# Designing a nanobody against a HicA family toxin

The target was a HicA family toxin from a type II toxin-antitoxin system: MTPLPVVSARRLVEALEKIGYVVDRQRGSHLILRNQNPPHRRLTVPDHKEIAKGTLRAILRQAGLTVEEFQSLL

The starting binder was a nanobody: EVKLVESGGGLVQPGGSLRLSCAASGFSFSDSIMGWYRQTPGKQRDLVADIWDDGSTFYGDSVKGRFTISRDNTKNTVYLQMNSLKPEDTAVYYCAAFLLSIPGAEYWGQGTQVTVSS

Modelled complex:
């Protein structure tokens, strides 16, 4: 099994952009993204130099990505 | 406990109007993007409209000019005014909340049926 990588918000956003997300706005310490492809889902990414593992798992689950798929986007 | 409760669905003639409401509780309403999505059998949910905490809106192309999303932060309620309804608007409409400050926090209502038929 591919281990969950340690990533910054910048790296995570760059990976999500490859599958259609764009940063819509920043609200405080959080980046708010929207997917440009239907169904235009929203994600909130904390603008941290290291994303907590639990938070990353929640974001990946919401985006519908396996760890392996996410790794391929880094 | 987060609750999103939709109301206002029903049967309406083509060209008619409906107003959907979604009452929200259990989270900071002002910390959210509120949205309406719809789903027909066998298809994925599709965004109808959403509205930011500051009132900025986004609409799906098929509903622009006919539907208006609004929010009342004093009543923790989001609305969808649907005018000039067409048979293709027939779907289950879901209220959704996406929290600005909590990654992964999204909540969905149970849905309300809208049927546009002669």
């Amino acid at each position: 099994m591919t281990p969950l990588p340690v990533v910054s918000a910048r790296r995570l956003v760059e990976a999500l952009e490859k599958i259609g997300y764009v940063v819509d706005r920043q609200r405080g310490s959080h980046l708010i993204l929207r997917n440009q492809n239907p169904p235009h889902r929203r994600l909130t990414v904390p603008d941290h130099k290291e994303i907590a593992k639990g938070t990353l798992r929640a974001i990946l689950r919401q985006a519908g990505l396996t760890v392996e798929e996410f790794q391929s986007l880094l | 406990e987060v609750k999103l409760v939709e109301s206002g669905g029903g049967l309406v003639q083509p060209g008619g109007s409906l107003r959907l409401s979604c009452a929200a509780s259990g989270f900071s309403f002002s910390d959210s993007i509120m949205g309406w999505y719809r789903q027909t059998p066998g298809k994925q949910r599709d965004l109808v409209a959403d509205i930011w905490d500051d009132g900025s809106t986004f609409y799906g192309d098929s509903v622009k000019g006919r539907f208006t999303i609004s929010r009342d932060n004093t009543k923790n309620t989001v609305y969808l005014q649907m005018n000039s309804l067409k048979p293709e608007d027939t779907a289950v409409y879901y209220c959704a909340a996406f929290l600005l400050s909590i990654p992964g926090a999204e909540y969905w209502g149970q849905g309300t049926q809208v049927t546009v038929s002669s």

Nothing was tested at the bench: the structures and all effects on binding were computed. Residues are numbered sequentially along each chain, not by an antibody scheme, and every substitution was in the binder.

The site was rich in arginine. The target's strands presented R25, R27, R34 and R42 alongside D24, H30, I32 and T44, bordered by a loop from P38 to R41 and a helical patch with T55, I59 and Q62. In the starting model, the binder's CDR2 loop met this surface with W52 and three aspartates, D50, D53 and D54. Its CDR3 loop hydrogen-bonded through its backbone to target H30 and T44, and set P103 between the strands and the helix.

Variant 1. W52Y, in CDR2, was predicted to strengthen binding. The tryptophan had lain against target D24, R25, R27, I32 and R42. Tyrosine kept all but R27 and added hydrogen bonds to D24 and R42, although binder E106 lost its salt bridge to target R41. A ring tipped with a hydroxyl probably suited this mix of charged and greasy neighbors. This became the best design so far.

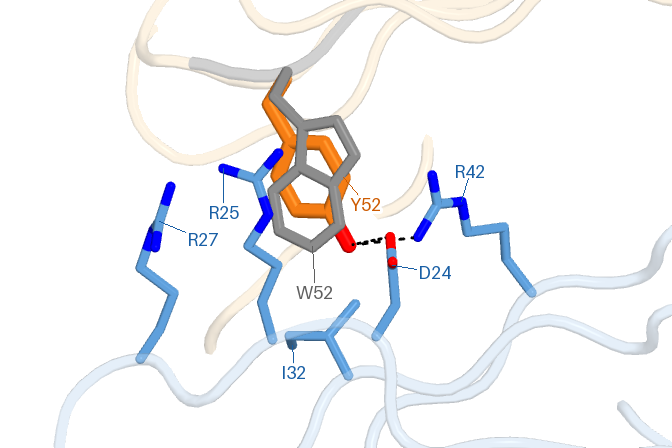
W52Y beside target D24, R25, R27, I32 and R42, with the old side chain gray, the new one orange and target residues blue. Each close-up shows one of several predicted models, with close polar atoms joined by dashes; the discussion ignores those that don't recur across predictions.

Variant 2. F58D/S101T was strongly disfavored by the calculation and was dropped. Binder F58, in CDR2, had rested on target R34, and the backbone of S101, in CDR3, had bonded to target H30. An aspartate near an arginine might look attractive, but the variant could not be placed reliably on the target, leaving the cause unresolved.

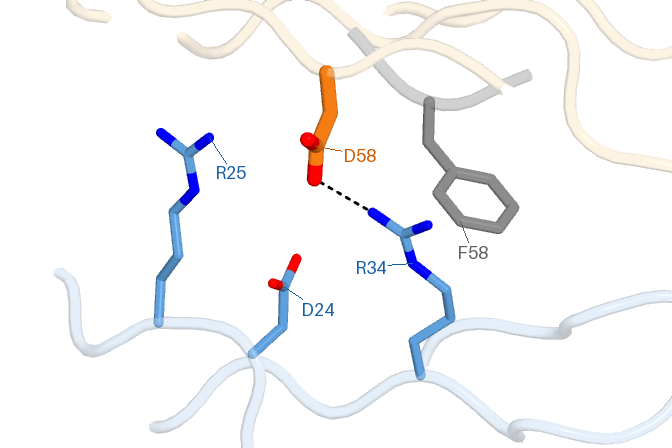
F58D with target D24, R25 and R34.

Variant 3. Y52E/A105L/E106D was predicted to be very damaging. Binder E52 formed salt bridges with target R25, R27 and R42, but gave up the ring and brought a negative charge close to target D24. In CDR3, the shorter D106 lost the hydrogen bond to target Q62, which position 105 still only grazed. The backbone bonds to target H30 and T44 also disappeared. The new salt bridges apparently could not cover these losses.

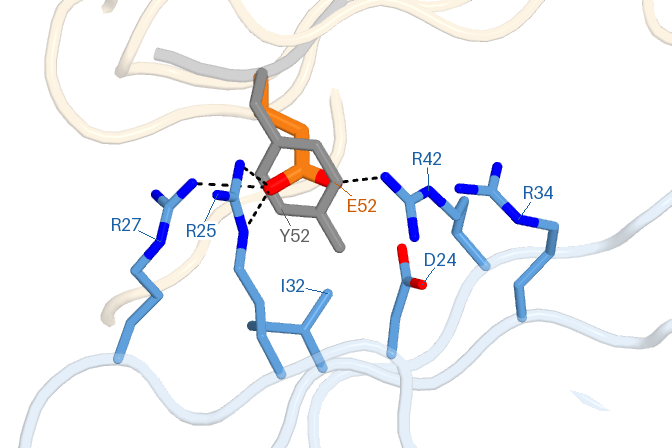
Y52E among target D24, R25, R27 and R42.

Variant 4. I33L/F58W/A105V was computed to be favorable, and all three substitutions were carried forward. The larger ring of binder W58 reached target H40 as well as R34. L33, in CDR1, stayed against target R42, and V105 remained at the fringe of target Q62. Elsewhere, framework D46 engaged target P38 and H40, and binder D31 replaced D54 as a partner of target R27. Broader coverage of the target loop may have helped, though no substitution was tested alone.

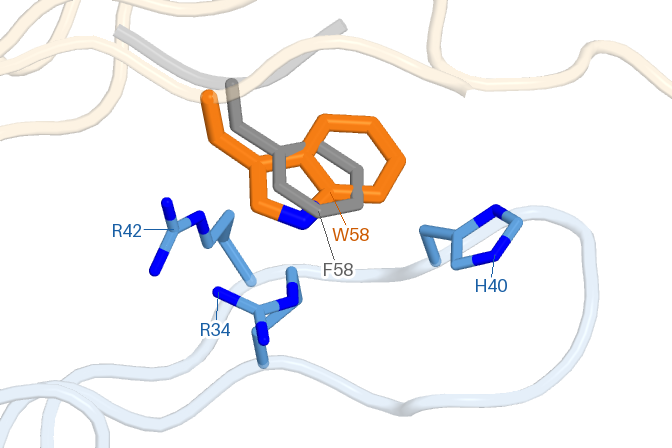
F58W next to target R34, H40 and R42.

Variant 5. D50R was predicted to weaken binding sharply. The CDR2 aspartate had formed a salt bridge with target R42, and with its charge reversed the model found no convincing arrangement of the complex. Most likely an attraction had become a repulsion on an already positive surface. D50 stayed.

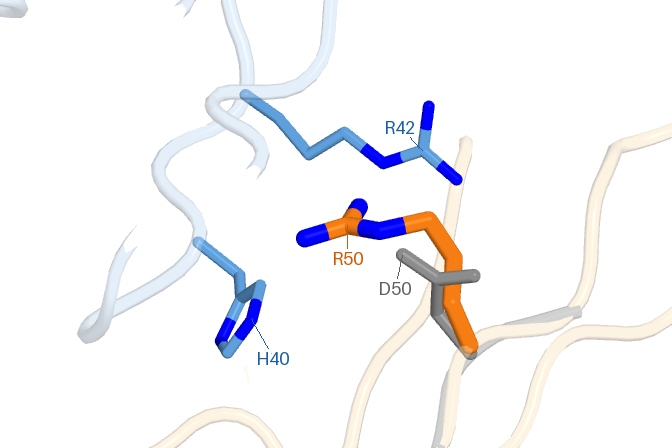
D50R, laid onto the earlier design's pose, near target H40 and R42.

Variant 6. S56G/F98L was favored by the calculation and became the best design so far. In CDR3, L98 kept the phenylalanine's contact with target R42 and also reached L43. In CDR2, glycine gave up the serine's hydrogen bond to target R25. Binder L47 gained contact with target R42, while binder D31 lost its salt bridge. Leucine may have fitted the strand better, or glycine may have eased the CDR2 turn.

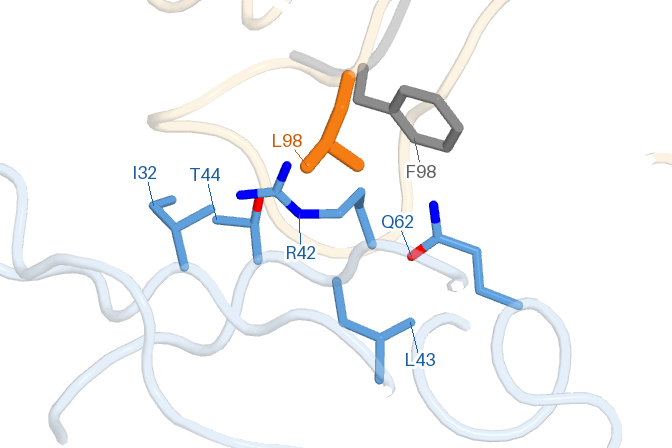
F98L alongside target R42, L43 and T44.

Variant 7. S101E was predicted to be tolerated, with about no change in binding, and was not kept. The glutamate preserved the backbone bond to target H30 and added a salt bridge to target R27. That arginine already had a partner in binder D53, and a further ion pair may only just have repaid the cost of shedding water.

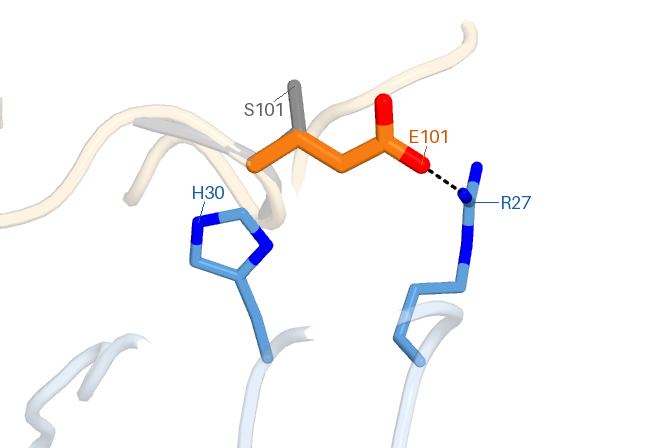
S101E with target R27 and H30.

Variant 8. Y52E/W58Y/S101D was computed to be highly unfavorable. Binder E52 paired with target R25 and R42 but again sat near the like charge of D24, and it lost the tyrosine's contact with target I32. Binder Y58 still touched target R34 and H40, while D101 traded the backbone bond to target H30 for a salt bridge to R27. Extra charge pairing again seemed a poor replacement for a close fit.

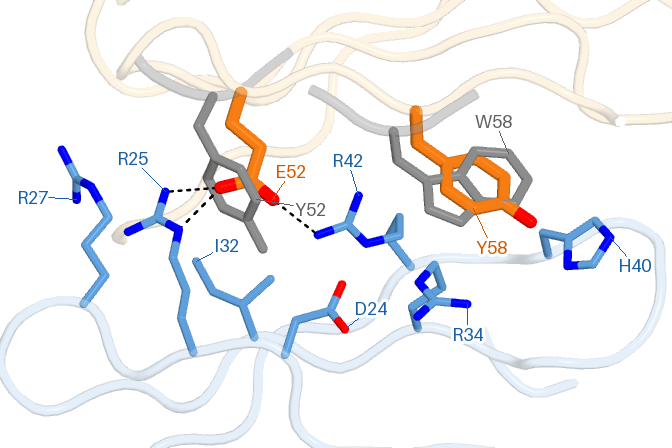
Y52E/W58Y amid target D24, R25, R34, H40 and R42.

Variant 9. Y52S/W58Y/S101A was predicted to be very harmful. Binder S52 hydrogen-bonded to target R25 but lost the tyrosine's contacts with D24, I32 and R42. Binder Y58 touched only target R34, A101 scarcely met target H30, and L99 lost its backbone bond to target T44. Serine offers a hydroxyl, but probably lacked the reach and bulk to stand in for tyrosine.

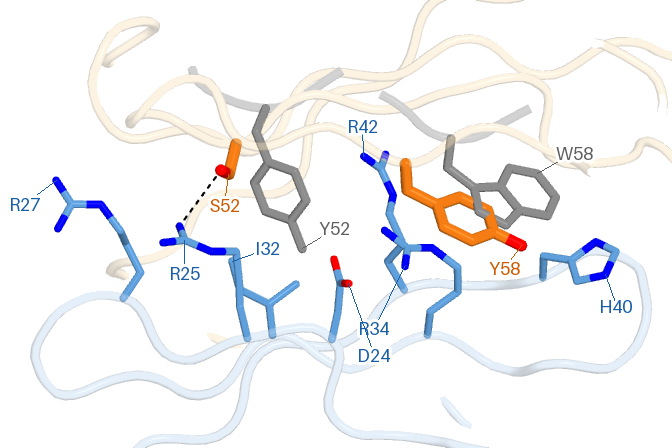
Y52S/W58Y with target D24, R25, I32, R34, H40 and R42.

Variant 10. D50V/Y52Q/G104H was heavily disfavored by the calculation. It removed the acid that paired with target R42, the ring that lay on target I32 and the CDR3 glycine whose backbone bonded to target Q62. No trustworthy complex emerged, so the damage could not be divided among the three.

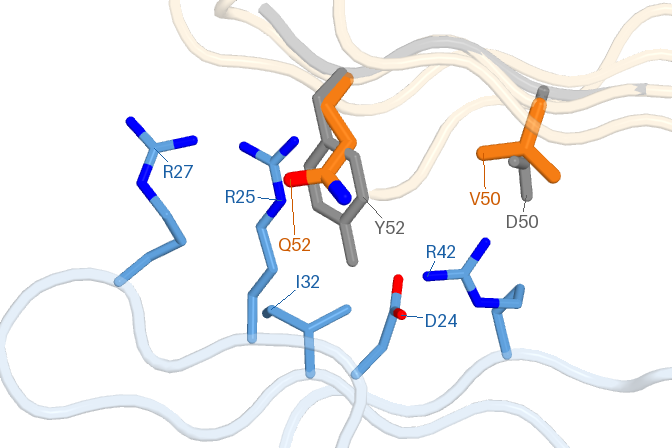
D50V/Y52Q, laid onto the earlier design's pose, by target D24, I32 and R42.

Variant 11. For L33I/Y52W/L98Y, the prediction was much weaker binding. Binder I33 still met target R42, but the restored tryptophan lacked the tyrosine's hydrogen bonds to target D24 and R42. Binder Y98 made new hydrogen bonds to target T44, while neighboring L99 lost its backbone bond to that residue. The bulkier side chain may have disturbed how CDR3 lay along the strand.

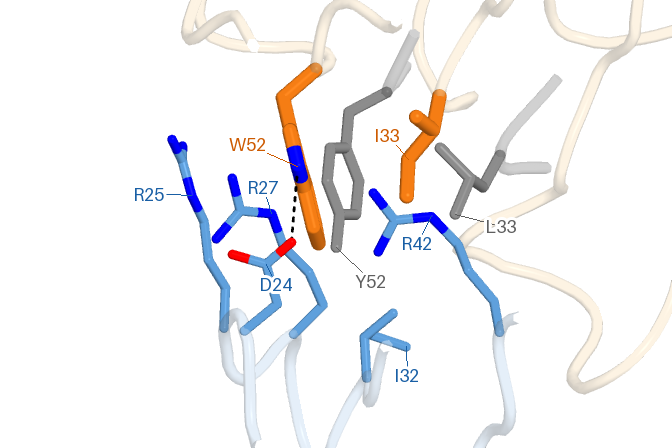
L33I/Y52W near target D24, R25, R27, I32 and R42.

Variant 12. L98D/L100F/E106D, all in CDR3, was predicted to be severely damaging. D98 gained a salt bridge to target R42 but lost the leucine's contact with target L43. F100 spread over target R27 and I32, and D106 let go of target Q62. The backbone bonds from binder L99 and S101 vanished, with F100 now bonding to target H30, which suggested that the loop had settled into a poorer position.

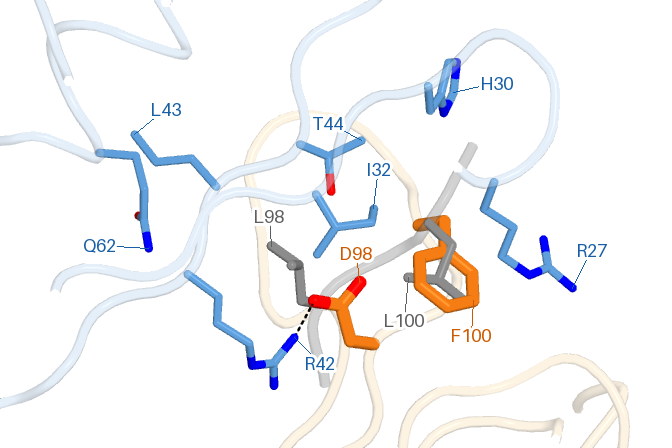
L98D/L100F beside target R27, H30, I32, R42 and L43.

Variant 13. D53G/L100R was computed to be strongly unfavorable. Binder D53 had paired with target R27, and L100 had leaned on target I32. The variant's placement was too uncertain to read contacts from, but removing an acid and adding an arginine near target R27 plausibly worked against the site's positive charge.

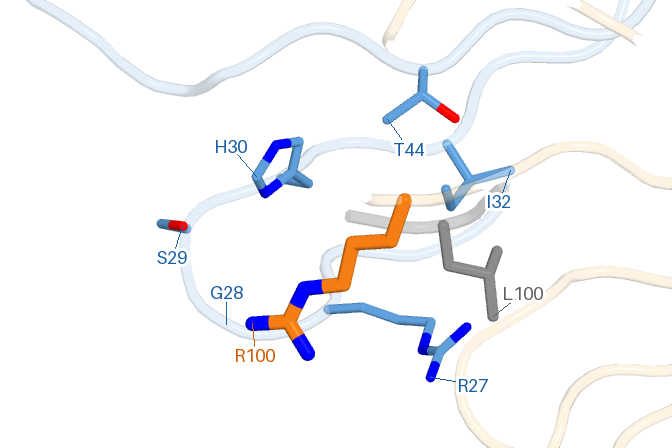
L100R with target R27, H30, I32 and T44.

Variant 14. L33I/Y52F/I102E was predicted to weaken binding greatly. Binder F52 lay against target R25, I32 and R42 but had no hydroxyl to bond with D24 or R42. Binder I33 stayed on target R42, and E102, in CDR3, found no lasting partner. The backbone bonds from binder L99 and S101 were lost too. The result was consistent with a role for the tyrosine hydroxyl, without isolating it.

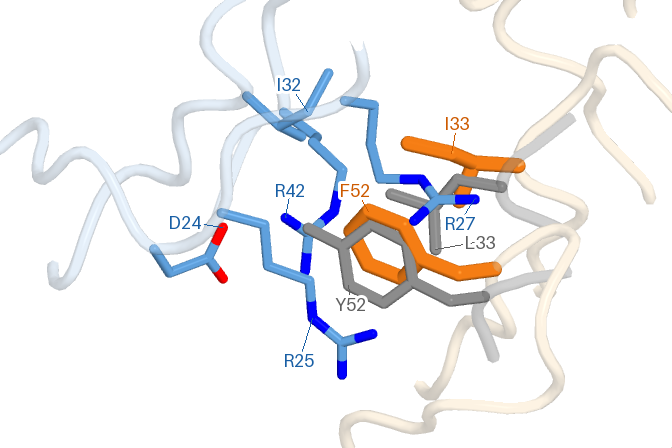
L33I/Y52F among target D24, R25, I32 and R42.

Variant 15. L99D/S101E/I102R was predicted to be advantageous and became the best design so far. Binder D99 and E101 kept the backbone bonds to target T44 and H30, and both E101 and binder D31 gained salt bridges to target R27. R102 made no stable contact, where isoleucine had only brushed target T44. Since S101E alone had been neutral, the gain presumably needed one or both of its companions, though their contacts did not show why.

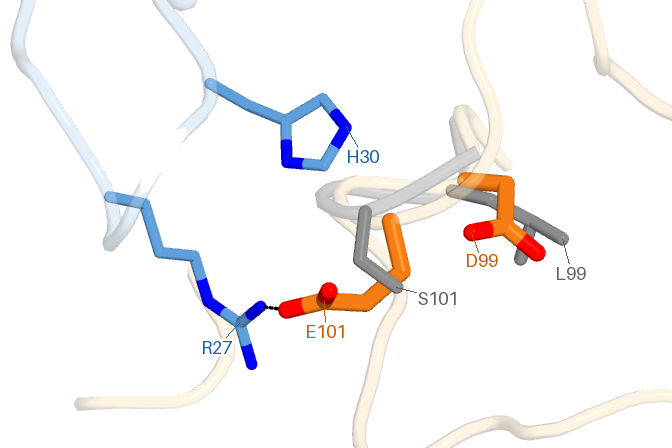
L99D/S101E next to target R27 and H30.

Variant 16. D31E/L33K/E106T was strongly disfavored by the calculation. The replaced residues had contacted target R27, R42 and Q62, respectively, and the variant yielded no dependable bound structure. A lysine beside target R42 could have been repelled, but the other two substitutions could also have contributed.

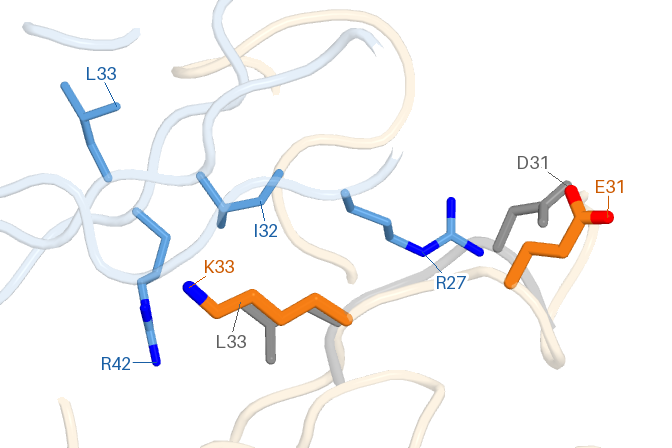
D31E/L33K, laid onto the earlier design's pose, near target R27, I32 and R42.

Variant 17. L100W was predicted to be harmful. Like leucine, the tryptophan touched target R27 and I32, and it added a backbone bond to target H30. Binder L33 and D50 gained contacts too, but Y52 lost its hydrogen bond to target R42 and D31 its salt bridge to target R27. The large ring seemed to fit only at the expense of nearby interactions, and leucine stayed.

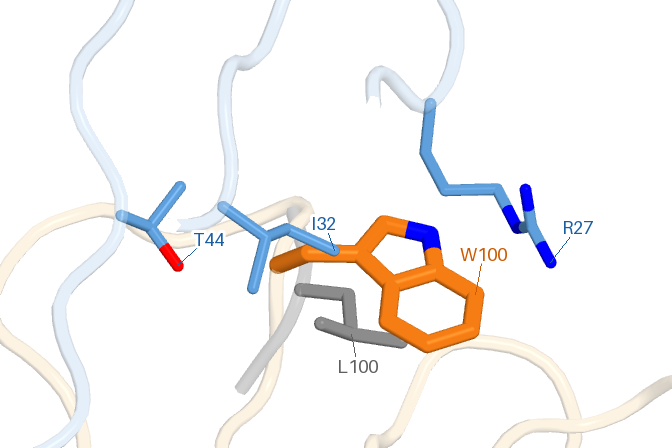
L100W with target R27, I32 and T44.

Variant 18. L98I/P103A was computed to be very unfavorable. Binder P103 had nestled among target H30, T44, P46, T55 and I59, of which alanine reached only P46 and I59. Binder I98 lost contact with target L43, and D31 and E101 lost their salt bridges to target R27. Both substitutions thinned the packing, and losing proline may also have loosened CDR3.

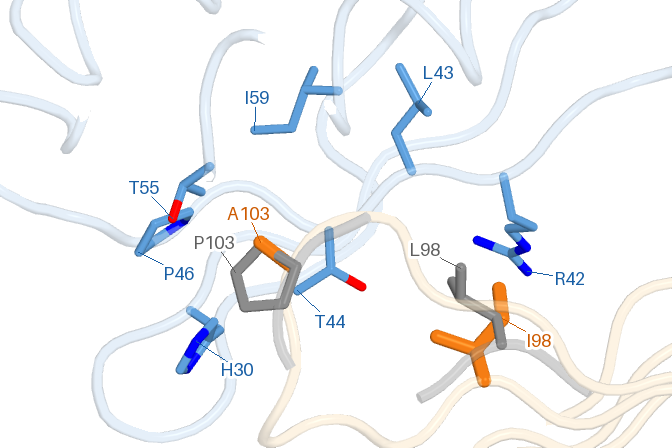
L98I/P103A amid target H30, L43, T44, P46, T55 and I59.

The best design overall was variant 15, which carried I33L/W52Y/S56G/F58W/F98L/L99D/S101E/I102R/A105V and was predicted to bind far better than the start: EVKLVESGGGLVQPGGSLRLSCAASGFSFSDSLMGWYRQTPGKQRDLVADIYDDGGTWYGDSVKGRFTISRDNTKNTVYLQMNSLKPEDTAVYYCAALDLERPGVEYWGQGTQVTVSS

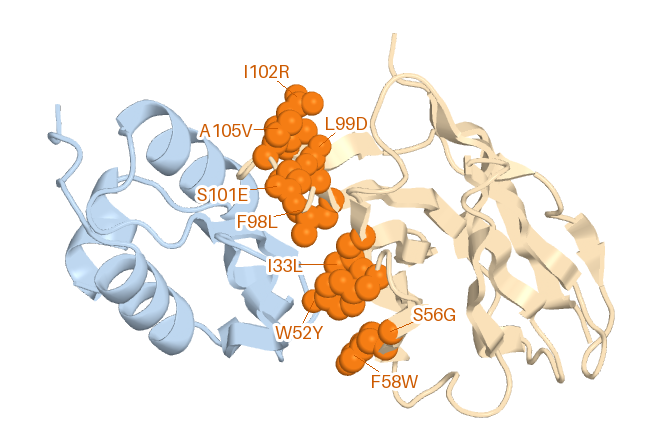
The final complex, with the target pale blue, the binder pale orange and side chains that differ from the start as orange spheres.

Against this target, the predictions favored a binder with acidic side chains around a closely fitted center. The clearest preferences were tyrosine at position 52, bonding to target D24 and R42, and aspartate at 50, pairing with R42. Binder D31, D53, D54 and E101 met target R25 and R27. The favored design also set W58 against target R34 and H40 and leucines 33 and 98 against target R42, although these arrived in combinations. At the edges, framework D46 and L47 held the target loop, and E106 reached target Q62.

In CDR3, the predictions favored leucine over tryptophan at 100, a loop that kept P103, and intact backbone bonds from positions 99 and 101 to target T44 and H30. They disfavored variants that put a positive charge at binder position 33, 50 or 100, replaced Y52 or shortened E106. Added salt bridges were not enough by themselves: new acids appeared in a favored variant only when the tyrosine, the packing and the backbone bonds were all preserved.